Editing an antibody Fv against a phosphoribosylpyrophosphate synthetase

Target, phosphoribosylpyrophosphate synthetase from Bacteroidota (possibly one domain of it): MTKRSYTSLSEAVNDLVKEGYKENFRSEIDFIKALHSGHTYKPEDLVITEIFRFEGMTNPADSTELFVIETKDGVRGTMVVSFGAKHSQNEDLIRRIEVNRNSF

Starting binder, an antibody Fv, heavy then light variable domain: VH: QVQLQQPGAELVRPGASVKLSCKASGYTFTDFSINWFKQRPDQGLEWIGRILPYAGLTHYNQKFKDKAILTVDRSSSTAYMQLSSLTSEDSAVYYCTRRGGDPPLRFILHYWGQGTSVTVSS VL: DVVMTQTPLSLPVSLGDQASISCRSSQTLVDSSGNNWLHWYLQKPGQSPKLLIYKASNRASGVPDRFSGSGSGTDFTLKISRVEAEDLGVYFCSQSKDSQPTFGGGTKLEIK

Co-folded model of the target and the binder:
Amino acid sequence: MTKRSYTSLSEAVNDLVKEGYKENFRSEIDFIKALHSGHTYKPEDLVITEIFRFEGMTNPADSTELFVIETKDGVRGTMVVSFGAKHSQNEDLIRRIEVNRNSF
Amino acid sequence: QVQLQQPGAELVRPGASVKLSCKASGYTFTDFSINWFKQRPDQGLEWIGRILPYAGLTHYNQKFKDKAILTVDRSSSTAYMQLSSLTSEDSAVYYCTRRGGDPPLRFILHYWGQGTSVTVSS
Amino acid sequence: DVVMTQTPLSLPVSLGDQASISCRSSQTLVDSSGNNWLHWYLQKPGQSPKLLIYKASNRASGVPDRFSGSGSGTDFTLKISRVEAEDLGVYFCSQSKDSQPTFGGGTKLEIK
Repeated sequence: MTKRSYTSLSEAVNDLVKEGYKENFRSEIDFIKALHSGHTYKPEDLVITEIFRFEGMTNPADSTELFVIETKDGVRGTMVVSFGAKHSQNEDLIRRIEVNRNSF
Repeated sequence: QVQLQQPGAELVRPGASVKLSCKASGYTFTDFSINWFKQRPDQGLEWIGRILPYAGLTHYNQKFKDKAILTVDRSSSTAYMQLSSLTSEDSAVYYCTRRGGDPPLRFILHYWGQGTSVTVSS
Repeated sequence: DVVMTQTPLSLPVSLGDQASISCRSSQTLVDSSGNNWLHWYLQKPGQSPKLLIYKASNRASGVPDRFSGSGSGTDFTLKISRVEAEDLGVYFCSQSKDSQPTFGGGTKLEIK
């Protein structure tokens, strides 16, 4: 098992792209969309294999999570989820995704 | 070492309710959905629904949405299914099950409880 | 719902015989990457189902070589090259292509 540690979101995303996590996922109302391919996924067809958290620079209560994702059909990518005083993405949909960390 | 423990049998009266348990061990309980199935004699398995323990979020087979309620107790790593208004048609073996954790099995039901036999006697 | 149809419903055999079980789905189970989301389980009396074959043709860990799966799309077959006493029980095919998993009605492998 290789542990990863990142100081910034951009560092993490860049490293994961180099490792083959090239898709960018976004949570929509009823599905999760792969932005590069245009494919849509139900939460049960994804797993989260790692989660990285980053605090907001201006307001520490603002945080960003980076989910490392593998799909049932073998696509690898990431999804950025931001938390803040006024906004949250569709948390109910994201909360349906299983977390299943890689074991080696 | 992933284990799902279910009680072996429940004898209940028509019209009553029963709450079936599925105690998980050997993994992080909040990470994986627990799926529930019904199996009557001479019939295949029917999917009732699933619950992801992290947020208690459920997804039901429409056929069972007025019959079954799925819940969890995170502190005891236990999933529950309550069946209500029991009739003889509810007499069956009920299984809890989880997907595999290894990459080849991640989207495939692999770990099964031993099942609880529910008998609704008149 | 994806309907899974198994034949035969009962398969009497002598020990050492070859056995063949068919499963057909009402919808294609192959995804865009070529994976067939069809699985085979064995349920012995008084036990829960145990995974034998996943994704049509891959044996689960500890499953003997005499079990093999084949097929694609909507038509799938499980073969047992030489039936042993420990193989007796009910075989189910199952699909996980759809969000609602479904199972076939089962095939009982039993001694003649």

The enzyme family makes an activated ribose used in nucleotide synthesis. Binder residues carry the prefix H: (heavy chain) or L: (light chain); target residues have no prefix. Numbering runs sequentially along each chain, so it will not match standard antibody schemes. The parent sequence is always the best candidate so far. Every structure and outcome here is computed by a structure prediction model, not measured, and no experiment confirms any of them.

The site is mostly polar and charged. Strands contribute Leu46, Val47, Thr49, Glu70 and Thr71; nearby loops add Lys42, Glu44, Asp45, Lys72 and Asp73. Arg95 and Arg96 lie in a helix, and the loop after it runs from Ile97 to Asn102. In the starting model, H:Phe107 packs over Asp45, Leu46, Val47, Thr71 and Lys72. H:Arg106 forms a salt bridge with Glu70, H:Ser33 hydrogen-bonds Glu98, and CDR-H2 lies against the two arginines. The light chain sits mainly near Lys72 and Asp73.

1. The first candidate is H:F32I/H:G101T. In the parent sequence, H:Phe32 in CDR-H1 packs on Asn100, and H:Gly101 in CDR-H3 makes a backbone hydrogen bond to that same asparagine. The candidate comes out ahead in the prediction and becomes the parent sequence. H:Ile32 now packs on both Glu98 and Asn100, while H:Thr101 has only light contact with Asn100; the backbone bond to Asn100 comes from H:Gly100 instead. H:Arg99 gains a salt bridge with Glu98, although H:Ala55 loses its packing on Arg95. The new pairing of opposite charges may explain the gain, but the two edits are not separated.

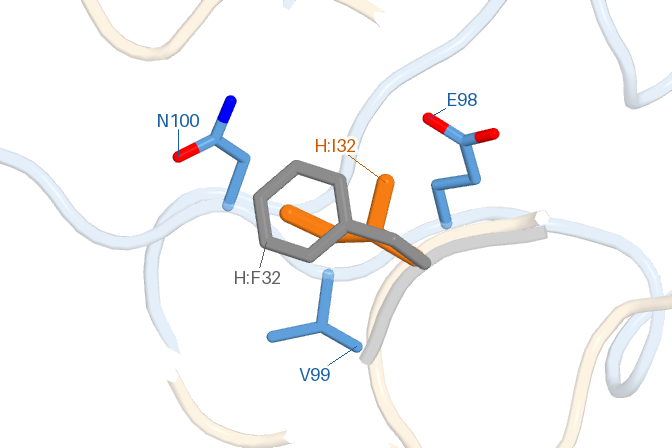
H:F32I beside target residues Glu98, Val99 and Asn100, with the old side chain in gray, the new one in orange and the target in blue. Here and below, any dashes link polar atoms that lie close in one sampled model; a bond that most other predictions lack is treated as absent in the text.

2. Next comes H:S33F/H:F107M/L:S33A. H:Ser33 in CDR-H1 bonds to Glu98 through both its backbone and its side chain. H:Phe107 in CDR-H3 covers Asp45, Leu46, Val47, Thr71 and Lys72, and L:Ser33 in CDR-L1 just reaches Asp73. The model rates this candidate far less likely to bind, and the parent sequence stays. It no longer places the binder on the site with any confidence, so there are no new contacts to read. Phenylalanine at H:33 cannot replace serine's side-chain hydrogen bond, which may contribute, but three edits are entangled here.

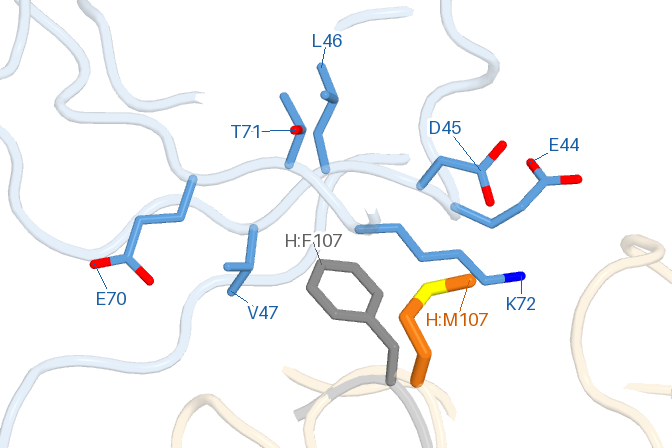
H:F107M laid onto the earlier design's pose, near target residues Glu44, Asp45, Leu46, Val47, Glu70, Thr71 and Lys72.

3. H:F107M is now tried alone. The residue it replaces is the same CDR-H3 phenylalanine, packed across Asp45, Leu46, Val47, Thr71 and Lys72. The predicted effect is strongly negative, and the edit is dropped. Once again the model finds no dependable placement. Methionine is also nonpolar and of fair size, so the missing aromatic ring is the likeliest reason. This single edit is enough to undo the predicted complex, whatever the other two edits in the previous candidate did.

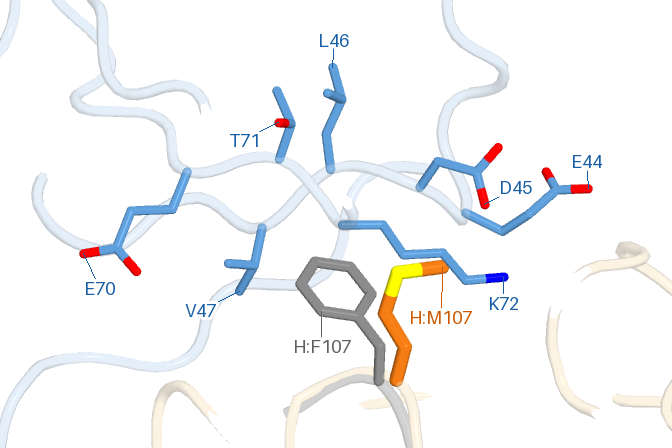
H:F107M as a single edit, laid onto the earlier design's pose, with target residues Glu44, Asp45, Leu46, Val47, Glu70, Thr71 and Lys72.

4. H:G100Y changes a CDR-H3 glycine whose backbone hydrogen-bonds to Asn100. The candidate falls far behind in the prediction, and the parent sequence is kept. The binder loses its reliable position on the target. Glycine has no side chain, so a plausible reason is that this close stretch of loop has no room for a large one.

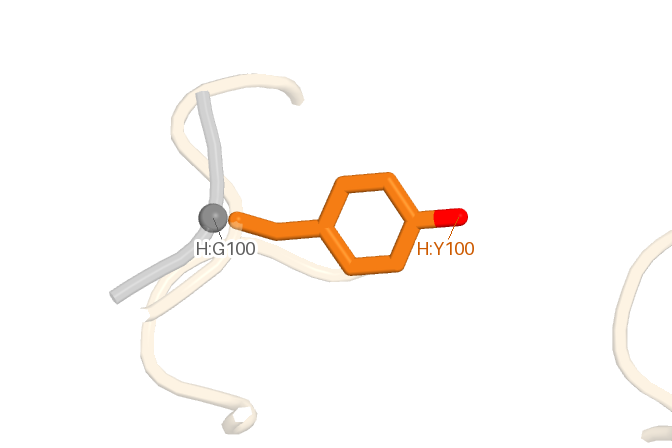
H:G100Y, with no target residue close enough to be drawn.

5. H:T101M acts on the neighboring position, where threonine has only slight contact with Asn100. This edit comes out behind in the prediction, by a clear but not drastic margin, and is not carried forward. H:Met101 lightly contacts Asn100 and Asn102, yet H:Arg106 loses the hydrogen bond from its side chain to the backbone of Asn100. A nonpolar side chain probably gains little among polar asparagines, and here a polar contact nearby disappears as well.

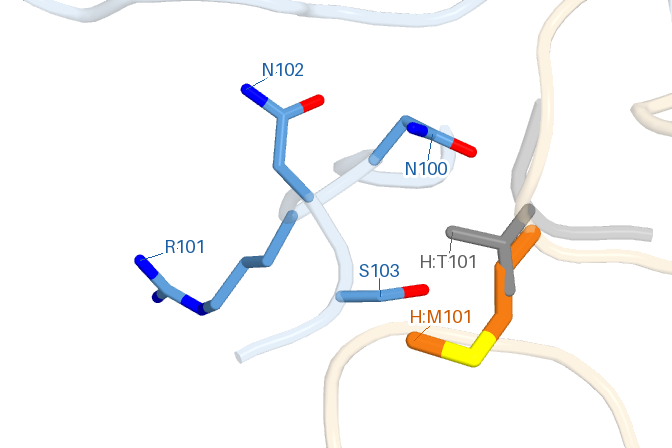
H:T101M beside target residues Asn100, Arg101, Asn102 and Ser103.

6. H:Y54R replaces a CDR-H2 tyrosine that packs on Arg95. On charge alone the swap looks risky, since it brings a positive side chain toward Arg95 and Arg96. The model nevertheless predicts a gain, and the edit enters the parent sequence. H:Arg54 makes a backbone hydrogen bond to Arg95, and its side chain bonds to the backbones of Arg95 and Ile97. These added hydrogen bonds likely outweigh any repulsion between like charges.

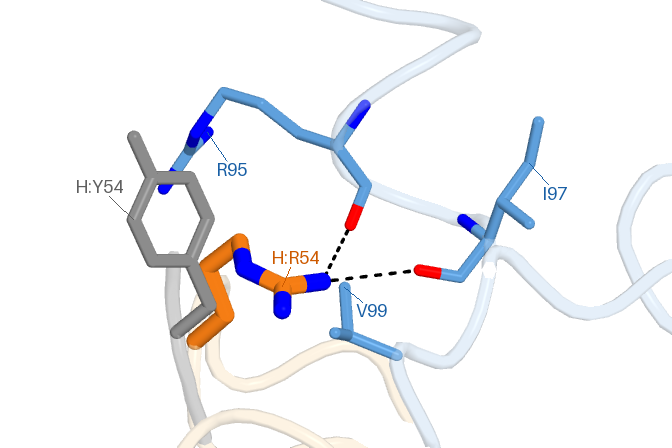
H:Y54R beside target residues Arg95, Ile97 and Val99.

7. H:F107V/L:S96E returns to the CDR-H3 phenylalanine, with its broad packing from Asp45 to Lys72, and adds a CDR-L3 serine whose backbone hydrogen-bonds to Lys72. The result is a large predicted loss, and both edits are discarded. No trustworthy pose remains. Valine is smaller than phenylalanine and has no ring, which probably hurts. Glutamate might have been expected to suit Lys72, but this pairing gives no way to judge it.

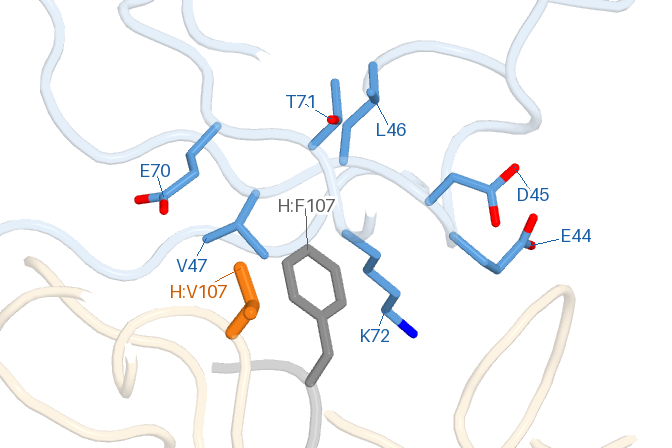
H:F107V near target residues Glu44, Asp45, Leu46, Val47, Glu70, Thr71 and Lys72.

8. H:L52I/L:S32I pairs a CDR-H2 leucine that packs on Arg96 with a CDR-L1 serine lightly touching Asp73. By the model, the candidate is much less likely to bind, so the parent sequence stands. The predicted placement is lost. A nonpolar isoleucine beside charged Asp73 is one possible cause, but the contacts do not settle which edit is responsible.

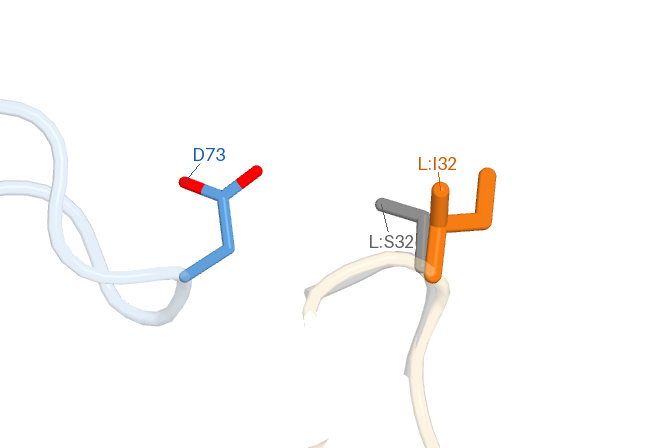
L:S32I laid onto the earlier design's pose, near target residue Asp73.

9. H:L57M/H:F107V changes another CDR-H2 leucine that packs on Arg96, along with the phenylalanine that spans Asp45 to Lys72. The predicted effect is heavily negative, and neither edit is kept. The model again cannot settle the binder on the site. The loss of the aromatic ring at H:107 is the simplest explanation; what methionine does at H:57 stays unknown.

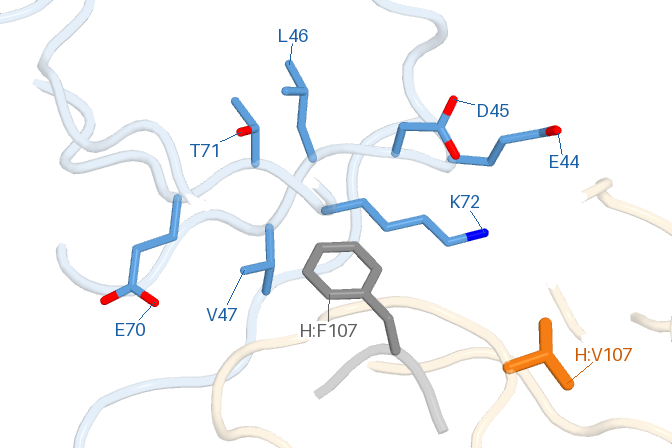
H:F107V laid onto the earlier design's pose, with target residues Glu44, Asp45, Leu46, Val47, Glu70, Thr71 and Lys72.

10. H:I32Y/H:L57N/H:R106P touches three heavy-chain loops. H:Ile32 packs on Asn100 and H:Leu57 on Arg96. H:Arg106 packs on Thr49, forms a salt bridge with Glu70, and hydrogen-bonds Asn102 and the backbone of Asn100. The candidate lands far behind in the prediction and is set aside, with no confident arrangement to inspect. Proline has no charge with which to answer Glu70, a likely contributor, though the three edits cannot be told apart.

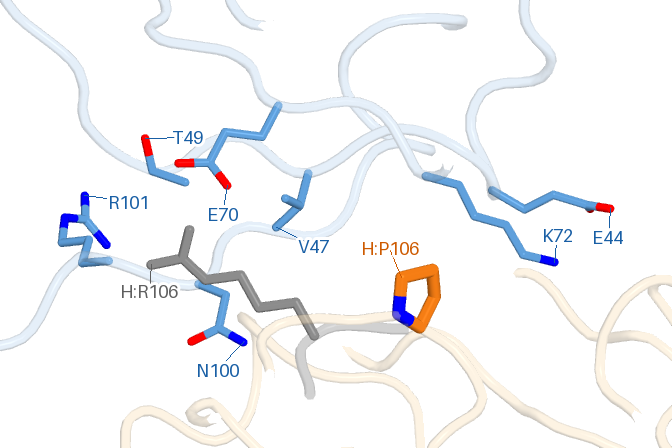
H:R106P laid onto the earlier design's pose, near target residues Glu44, Val47, Thr49, Glu70, Lys72, Asn100 and Arg101.

11. H:S33H/H:L52Q/H:R99S alters the serine bonded to Glu98, the leucine packed on Arg96, and a CDR-H3 arginine that forms a salt bridge with Glu98 and hydrogen-bonds the backbone of Glu44. A severe predicted loss follows, and the parent sequence is unchanged. The model offers no firm pose. Serine at H:99 cannot keep the salt bridge, which may matter, but the blame could be shared.

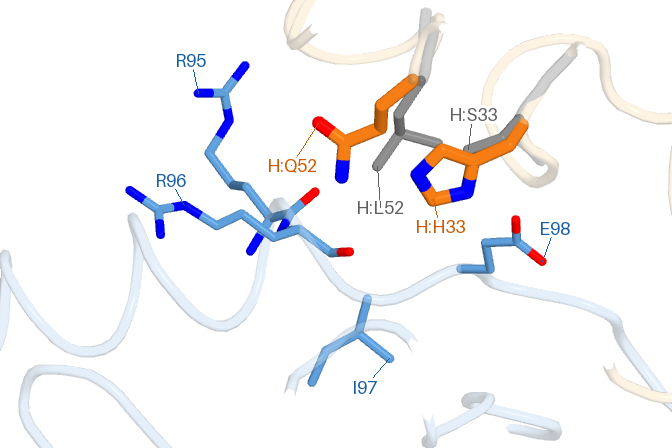
H:L52Q and H:S33H laid onto the earlier design's pose, with target residues Arg95, Arg96, Ile97 and Glu98.

12. H:I32V/H:F107L/L:S96I makes three seemingly mild swaps. The old residues pack on Asn100, pack across Asp45 to Lys72, and make a backbone hydrogen bond to Lys72, in that order. The model considers the candidate far less likely to bind, and nothing is carried forward. The binder has no dependable seat on the target. Leucine is nonpolar but not aromatic, so the missing ring at H:107 may again be the reason; the other two swaps remain unresolved.

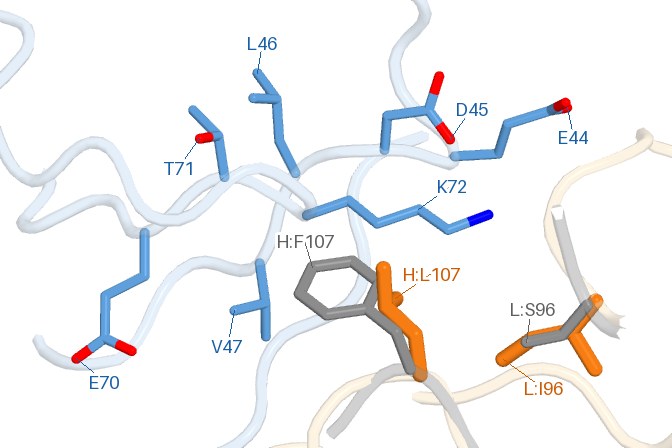
H:F107L and L:S96I laid onto the earlier design's pose, near target residues Glu44, Asp45, Leu46, Val47, Glu70, Thr71 and Lys72.

13. H:R99L/L:S96D removes the arginine that pairs with Glu98 and bonds to the backbone of Glu44, and changes the serine whose backbone bonds to Lys72. The predicted effect is negative by a wide margin, and the parent sequence holds its place. Confidence in the pose collapses. Leucine can provide neither the charge nor the hydrogen bond of arginine, a likely factor, although the aspartate may also play a part.

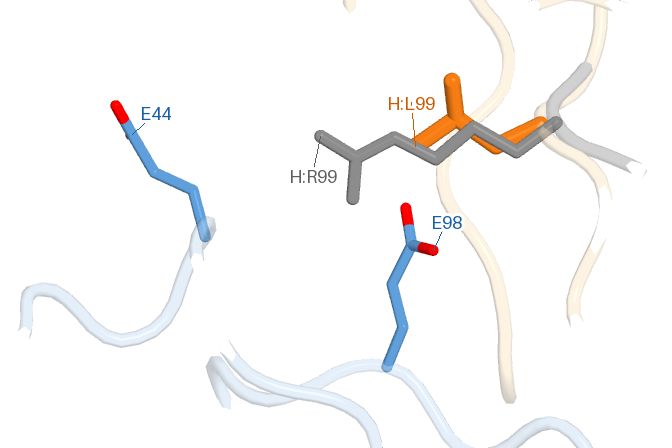
H:R99L laid onto the earlier design's pose, near target residues Glu44 and Glu98.

14. H:R99I/H:R106H/L:N35L changes both CDR-H3 arginines, one paired with Glu98 and the other with Glu70, plus a CDR-L1 asparagine in slight contact with Lys72 and Asp73. This candidate comes out behind in the prediction, though less drastically than many, and is rejected. The binder now sits elsewhere: H:Ile99 packs on Gly38, H:His106 packs on Leu35 and His36, and L:Leu35 only brushes Arg26. Losing two positive partners for acidic residues may have released the original site, but the edits were made together.

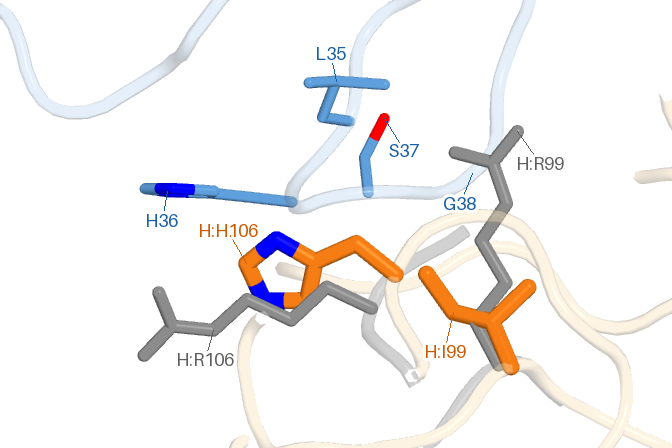
H:R106H and H:R99I, with the old binder laid onto the new pose, near target residues Leu35, His36, Ser37 and Gly38.

15. H:L52I/H:A55V/L:S32T works mostly in CDR-H2. H:Leu52 packs on Arg96, H:Ala55 only lightly meets Arg95, and L:Ser32 has slight contact with Asp73. The candidate is more likely to bind, by the model, and becomes the parent sequence. H:Ile52 keeps the packing on Arg96, H:Val55 now packs on Arg95, and H:Ile32 regains its contact with Glu98. L:Thr32 shows no steady target contact. Valine's larger nonpolar surface may help against Arg95, though the gain belongs to the set.

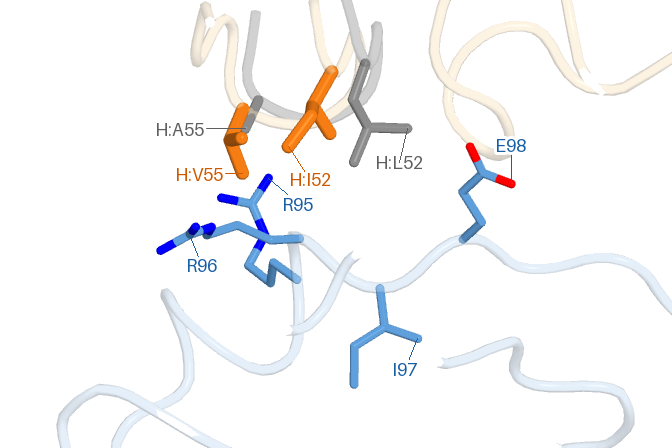
H:L52I and H:A55V beside target residues Arg95, Arg96, Ile97 and Glu98.

The best candidate overall is therefore the one from paragraph 15, which carries H:F32I, H:L52I, H:Y54R, H:A55V, H:G101T and L:S32T. It is predicted to be far better than the starting design.

Final binder, heavy then light variable domain: VH: QVQLQQPGAELVRPGASVKLSCKASGYTFTDISINWFKQRPDQGLEWIGRIIPRVGLTHYNQKFKDKAILTVDRSSSTAYMQLSSLTSEDSAVYYCTRRGTDPPLRFILHYWGQGTSVTVSS VL: DVVMTQTPLSLPVSLGDQASISCRSSQTLVDTSGNNWLHWYLQKPGQSPKLLIYKASNRASGVPDRFSGSGSGTDFTLKISRVEAEDLGVYFCSQSKDSQPTFGGGTKLEIK

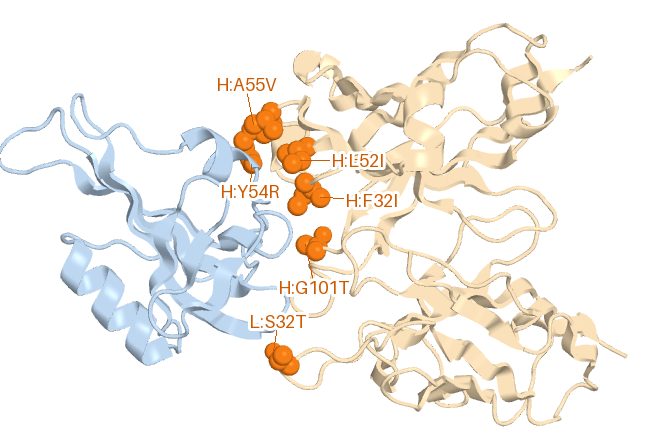
The whole final complex, with the target in pale blue, the binder in pale orange and the side chains that differ from the start as orange spheres.

What does this target want from a binder? The predictions most clearly favor an aromatic residue at H:107, packed over Asp45, Leu46, Val47, Thr71 and Lys72. Methionine fails there alone, and valine and leucine fail in combinations; other aromatics are untried. They also favor keeping H:100 as glycine, since tyrosine alone is strongly disfavored.

Against the helix, arginine at H:54 is supported by a single edit, with hydrogen bonds to the backbones of Arg95 and Ile97. Nonpolar side chains at H:52, H:55 and H:57 suit the surfaces of Arg95 and Arg96, but that lesson is softer: isoleucine at H:52 appears in both a failed and a successful combination. At H:101, threonine is preferred to methionine.

The acidic residues Glu70 and Glu98 appear to want positive partners, arginines at H:106 and H:99. Every candidate lacking either one does worse, but always with other edits present. The same doubt applies to the small, hydrogen-bonding serine at H:33. L:Ser96 meets Lys72 through its backbone, and its replacements were never tested alone.

The predictions therefore advise against removing the ring at H:107, adding bulk at H:100, or giving up the CDR-H3 arginines without testing each change singly.